Student: The target is a DUF3303 family protein from a Saprospiraceae bacterium: MTFLVIEKFNKDKIKLLYQRLEKEGRLMPEGIEYISSWIDIDITTCYQIVKGANIGQIQEWLTRWAGFAEFEIIPVIDSATASKIVLSEESQELKFC

The starting nanobody, numbered sequentially along its chain, is: QVQLQESGGGLVQAGGSLRLSCAASGRTYSIFLVGWFRKAPGKEREFVAAIRWVDGTTYYADSVKGRFAFSRDNAKNTVYLQMNSLKPEDTAVYYCVARTKIRPGAEDEDGYDYWGQGTQVTVSS

Predicted starting complex, target first:
Amino acid sequence: MTFLVIEKFNKDKIKLLYQRLEKEGRLMPEGIEYISSWIDIDITTCYQIVKGANIGQIQEWLTRWAGFAEFEIIPVIDSATASKIVLSEESQELKFC
Amino acid sequence: QVQLQESGGGLVQAGGSLRLSCAASGRTYSIFLVGWFRKAPGKEREFVAAIRWVDGTTYYADSVKGRFAFSRDNAKNTVYLQMNSLKPEDTAVYYCVARTKIRPGAEDEDGYDYWGQGTQVTVSS
């Protein structure tokens, strides 16, 4: 499954976070795959895409970083998948509504 | 998002037991912690207990440790708080709470975005 992880930095620990990342990596458990990450230009929030088996696996990973940031995890699908779902649901709903 | 419904409150004599239930609905896959806070008249809301939704790690306030215990029914998206050896000072409205964000401090009220309506627990002496 693919997850968007929203990481709102603890502003007092941003440097410490990047120092740890440089020295130790992301500290991902086995089975989590890093895809990409993007930081806003003011360096307050990171938007990270990862793959994992389930949300509990992602939660375990992120507890290793608790205190450096506050995290929110959103399961996501690509745009093509979303289009197929929406067009199928609209067809079914219109049939009965 | 996440909706929480408490049940199992009531009147019980001191030394008795009650089991509180909290049923979660909506985006339950996103829950990180579920827990309980309580509000007694004339007192501030205080942390009672929390459980990690997926792995079952538990956190208890010192005042309830050893007397209260969590269990889960994953098929029903429900957690239970078994409250044993109840005391008059346990009298309060008990609120089920949930947190989807990963942050430190399971006892921190400000970290919980989802709250039930509360269930009254009254312990008579």

Tutor: All structures here are computed, and every effect on binding is predicted from them rather than measured.

Student: In the binder's CDR3, I102 lies against target Q59, L62, T63, F71 and I73, and shares a backbone hydrogen bond with F71. What does I102Y do?

Tutor: Predicted affinity falls sharply from the starting design, our baseline. No reliable binding pose emerges, perhaps because a tyrosine ring is too bulky for this largely nonpolar patch.

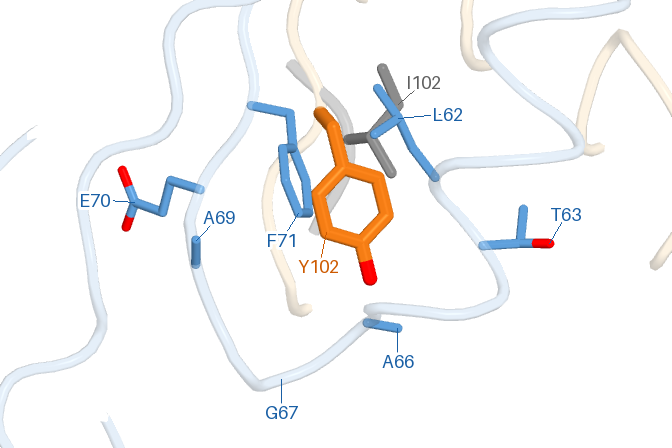
I102Y beside target L62, T63, A66, G67, A69, E70 and F71, with the old side chain gray, the new one orange and target residues blue. Throughout, dashed lines are the polar contacts of just the one model drawn; the text counts only contacts that most of the models share.

Student: F32, in CDR1, rests on target Q59 and T63. What about F32Y?

Tutor: It is predicted to be harmless but no help, so the baseline stays. Y32 still rests on Q59 and hydrogen-bonds to T63, while binder I102 loses its T63 contact. The gain and loss may cancel.

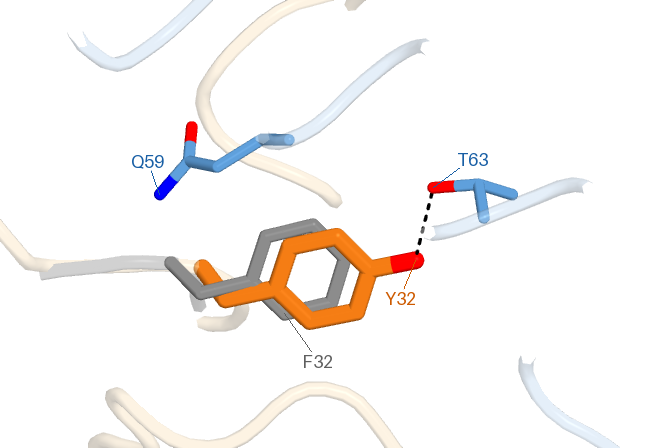
F32Y with target Q59 and T63.

Student: Its neighbor I31 makes a backbone hydrogen bond to target Q59. How does I31N fare?

Tutor: It is predicted to diminish binding greatly, and the nanobody cannot be placed with confidence. The contacts don't explain this, since asparagine has the same backbone. Possibly isoleucine helps shape CDR1.

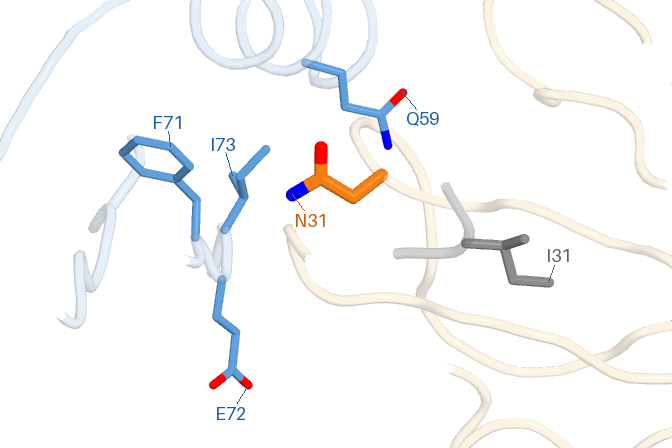
I31N laid onto the baseline pose, with target Q59, F71, E72 and I73.

Student: What if F32Q replaces the ring lying on target Q59 and T63?

Tutor: Predicted affinity drops steeply, and no convincing complex forms. A flexible, polar glutamine probably cannot supply the broad, flat surface that phenylalanine and tyrosine share.

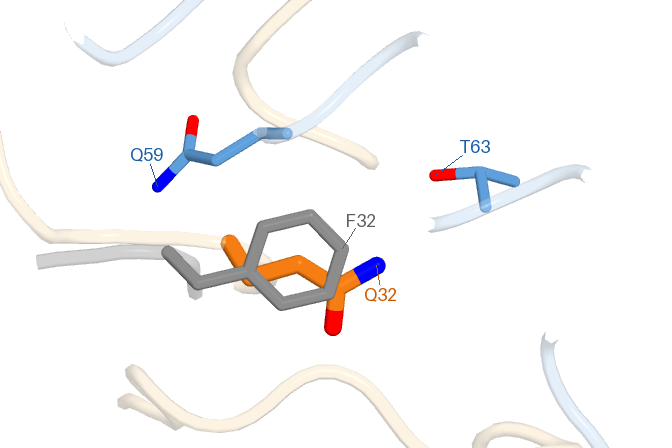
F32Q with target Q59 and T63.

Student: And I102E, at the isoleucine nestled against target L62, F71 and their neighbors?

Tutor: That is predicted to be very harmful. The pose becomes uncertain, likely because burying a negative charge among hydrophobic side chains strips it of water without offering a partner.

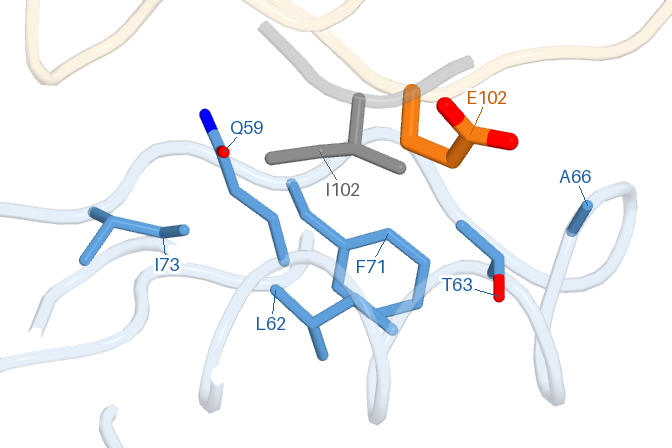
I102E with target Q59, L62, T63, A66, F71 and I73.

Student: One variant combines I31R, R52P and T100V. Binder I31 bonds to target Q59, while R52 in CDR2 only grazes T63 and T100 in CDR3 grazes F71. What happens?

Tutor: Predicted binding is far weaker, with no trustworthy pose. Losing I31 may be enough, and proline could distort CDR2, but the three effects cannot be separated.

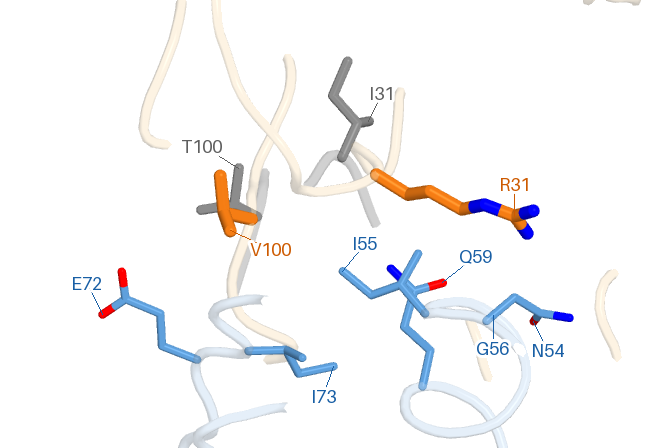
I31R and T100V laid onto the baseline pose, with target N54, I55, G56, Q59, E72 and I73.

Student: How about F32E, again at the ring covering target Q59 and T63?

Tutor: Predicted affinity falls. E32 hardly reaches Q59, and binder I102 loses target I73. Binder Y29 picks up target I55, and R103 trades packing on target E70 for a salt bridge, but these apparently cannot make up for the missing ring.

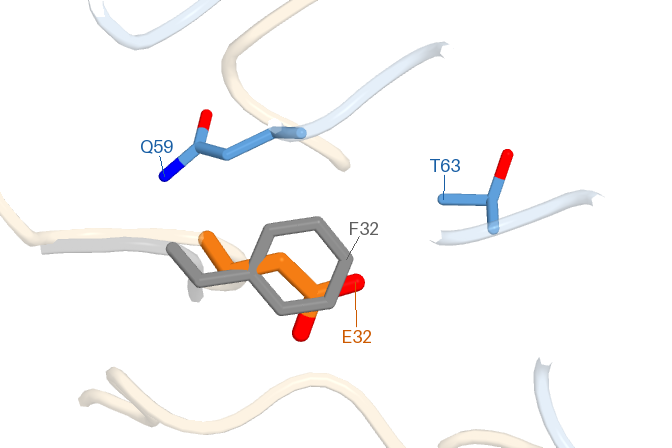
F32E with target Q59 and T63.

Student: K101, in CDR3, lies against target E70 and forms a salt bridge with it, but is also near the target's positive K8. What does K101D do?

Tutor: The reversal is predicted to diminish binding severely, leaving no dependable pose. Aspartate would repel E70, which probably matters more than any attraction to K8.

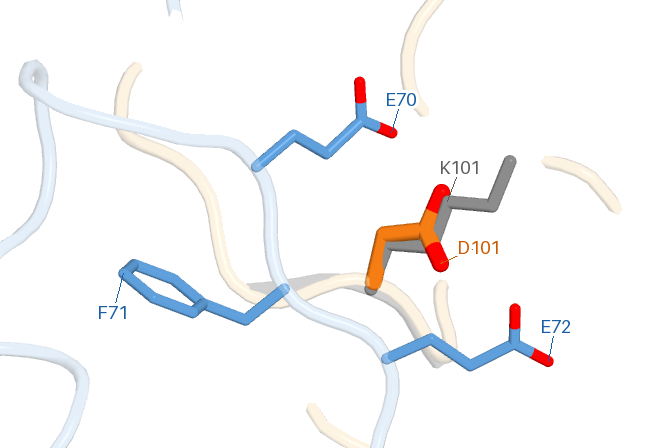
K101D laid onto the baseline pose, with target E70, F71 and E72.

Student: V54, in CDR2, sits against target G56. What comes of V54N?

Tutor: Predicted affinity rises, and this variant becomes the baseline. N54 keeps the G56 contact and adds a hydrogen bond to target Q59. Its small amide seems suited to lying close to the helix at a glycine while reaching a polar partner.

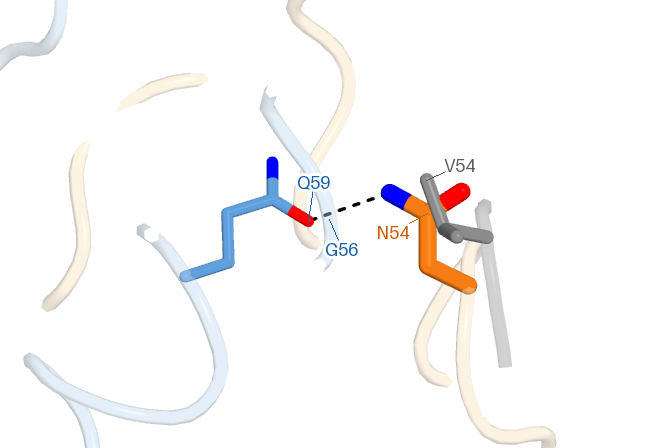
V54N with target G56 and Q59.

Student: S30, in CDR1, only brushes target I55 and Q59. What about S30Y?

Tutor: Predicted binding is about the same, so S30 stays. Y30 leans on target P75, binder Y29 hydrogen-bonds to the backbone of I55, and R103 gains a salt bridge with target E70. Why these additions bring no benefit is unclear.

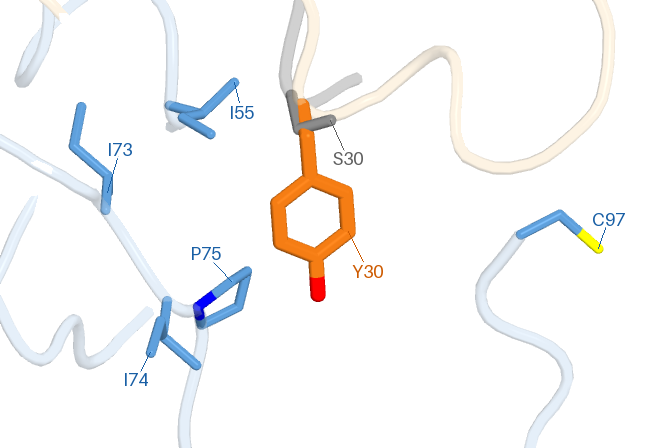
S30Y with target I55, I73, I74, P75 and C97.

Student: Suppose F32Y, N54V and R103S come together. F32 touches target Q59 and T63, N54 touches G56 and Q59, and R103, in CDR3, lies along E70.

Tutor: The combination is predicted to be very harmful. Y32 keeps both contacts and binder I102 gains one with Q59, but V54 lacks the Q59 hydrogen bond and S103 scarcely meets E70. Since F32Y alone is neutral in the starting design, the other two replacements are likelier causes, in unknown shares.

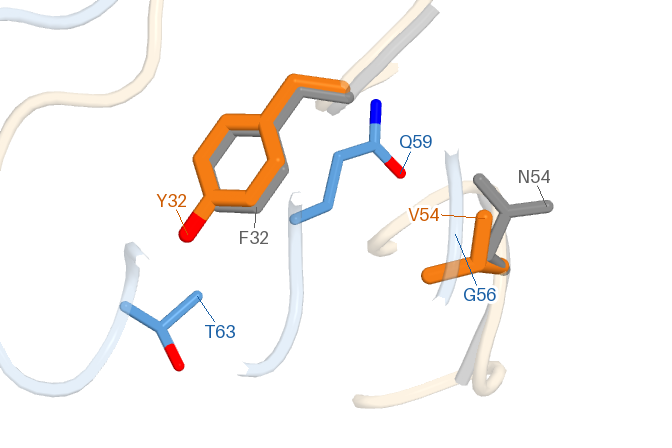
N54V and F32Y with target G56, Q59 and T63.

Student: In this baseline, Y29 of CDR1 rests on target I55 and P75. How does Y29D compare?

Tutor: It is predicted to diminish binding. D29 just skims I55 and leaves P75, though binder I102 gains contact with target Q59. A short, charged side chain is probably a poor cover for those two nonpolar residues.

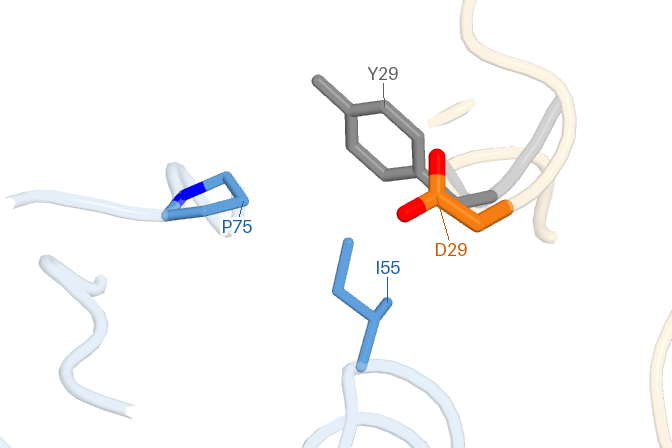
Y29D with target I55 and P75.

Student: What does R103I do to the arginine lying along target E70?

Tutor: Predicted affinity falls a long way, and the binder finds no clear placement. A long, positive side chain likely suits this acidic spot as isoleucine cannot, which also fits the variant containing R103S.

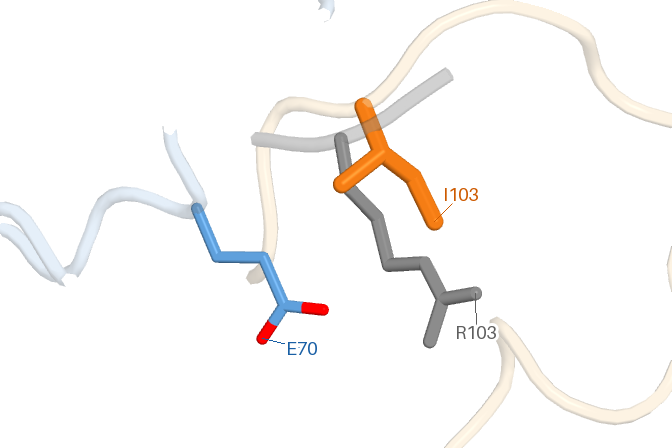
R103I with target E70.

Student: P104, in CDR3, contacts target G67 in the baseline. And P104V?

Tutor: It is predicted to boost binding, and joins N54 in the baseline. V104 settles against target A66 instead, and binder I102 gains contact with target Q59. Removing proline's rigid ring may let the loop seat itself better.

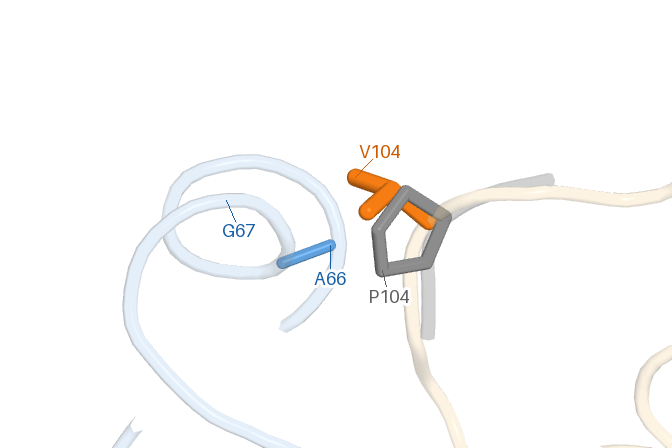
P104V with target A66 and G67.

Student: Binder N54 touches target G56 and hydrogen-bonds to Q59. What follows from N54D?

Tutor: Predicted affinity falls markedly. D54 holds no lasting target contact, and binder F32 loses Q59, although Y29 gains target I55. Since valine also lacks the hydrogen bond yet stays against G56, charge is the likely problem, perhaps through repulsion from target E60.

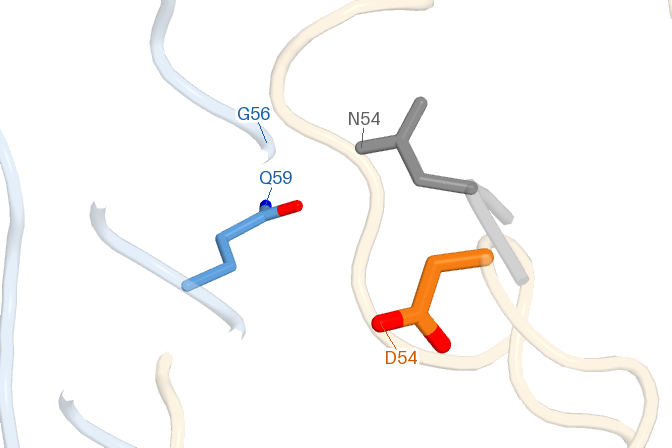
N54D with target G56 and Q59.

Student: What about I31S, where the binder's backbone bonds to target Q59?

Tutor: It is predicted to be strongly harmful, with no credible pose. As with asparagine, the direct contacts offer no explanation. The hydrophobic side chain may support the loop that presents this bond.

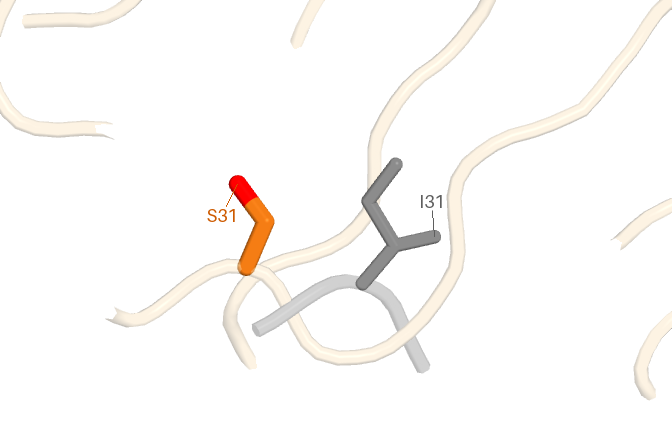
I31S, with no target residue close enough to be drawn.

Student: Another variant has S30Y, I102V and A106V. S30 brushes target I55 and Q59, I102 covers Q59, L62, T63, F71 and I73, and A106 in CDR3 has no stable contact. What is the result?

Tutor: Predicted affinity is essentially unchanged, so none is kept. V102 loses I73 but retains the rest, including the F71 backbone bond. Y30 reaches target P75, binder Y29 gains packing and a hydrogen bond with I55, and V106 stays unengaged. Valine appears to be an adequate fit at 102.

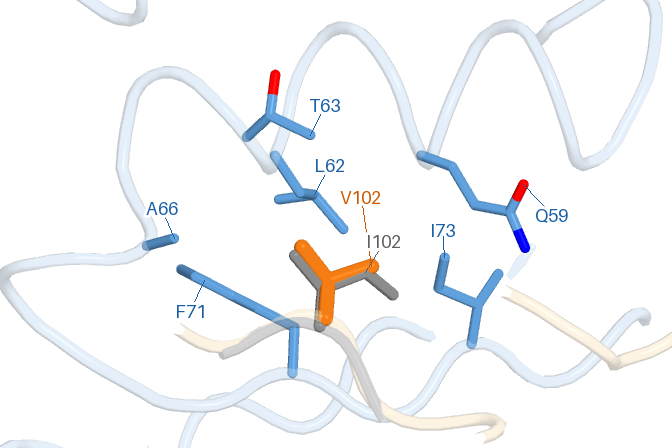
I102V with target Q59, L62, T63, A66, F71 and I73.

Student: And D55G, I102V and V104A together? D55, in CDR2, has no consistent target contact, I102 occupies that same patch, and V104 rests on target A66.

Tutor: Together they are predicted to be helpful, and all three enter the baseline. V102 again gives up only I73, A104 forms a backbone-to-backbone hydrogen bond with A66, and binder R52 gains a salt bridge to target E60. G55 makes no steady contact, but removing the aspartate might free R52, while alanine might let CDR3 draw closer. No single replacement can take the credit.

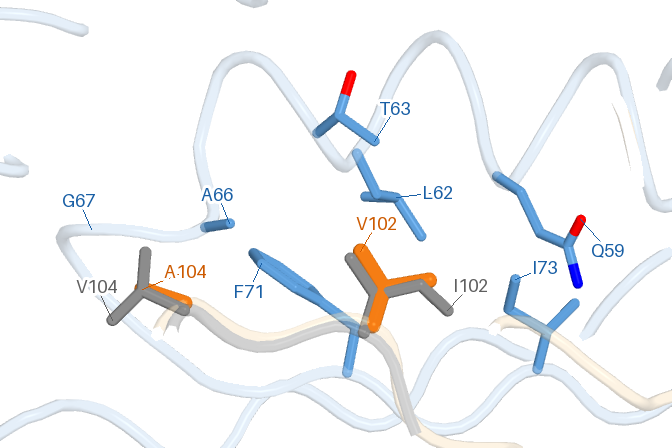
I102V and V104A with target Q59, L62, T63, A66, G67, F71 and I73.

Student: D110, in CDR3, has no regular contact with the target. What does D110E change?

Tutor: Predicted binding holds level, and D110 stays. E110 is equally unengaged, so a slightly longer side chain of the same charge probably matters little.

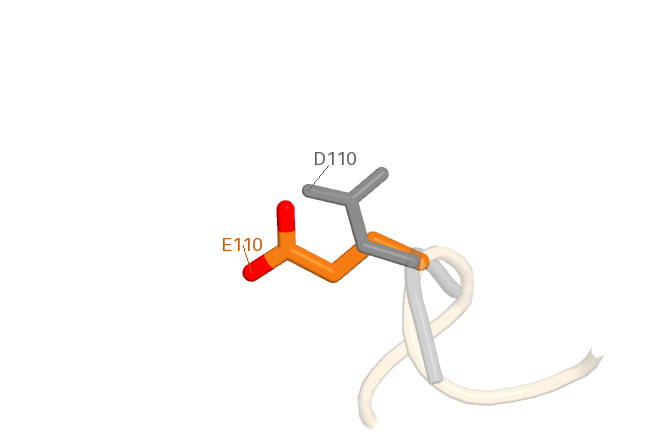
D110E, with no target residue near enough to be drawn.

Student: Which design is best overall?

Tutor: The one carrying V54N, D55G, I102V and P104A relative to the start. Its predicted binding is far better than the starting design's, and its modelled interface is moderately confident: QVQLQESGGGLVQAGGSLRLSCAASGRTYSIFLVGWFRKAPGKEREFVAAIRWNGGTTYYADSVKGRFAFSRDNAKNTVYLQMNSLKPEDTAVYYCVARTKVRAGAEDEDGYDYWGQGTQVTVSS

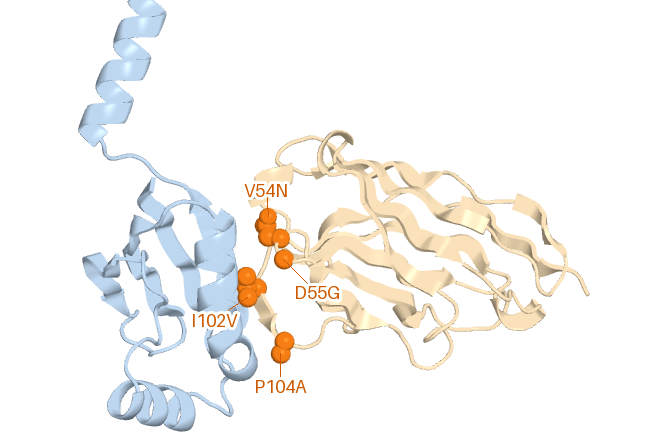
The whole final complex, with the target pale blue, the binder pale orange and side chains that differ from the start as orange spheres.

Student: So what does this target want from a binder?

Tutor: The predictions favor a compact, branched hydrophobic residue at binder position 102, isoleucine or valine, lying against target Q59, L62, T63 and F71 and pairing with the backbone of the F71 strand. On either side they favor positive residues, K101 and R103, facing target E70. At 104, near target A66, valine is preferred to proline, and alanine works in combination.

Along the target's helix, they favor an aromatic ring at binder position 32 and a neutral amide at 54 that can hydrogen-bond to Q59. The best design also pairs binder R52 with target E60, though that contribution is not isolated. In CDR1, they favor keeping Y29 against target P75 and keeping I31, even though it bonds through its backbone.

They disfavor acidic residues at 29, 32, 54, 101 and 102, tyrosine at 102, glutamine at 32, isoleucine at 103 and polar replacements at 31.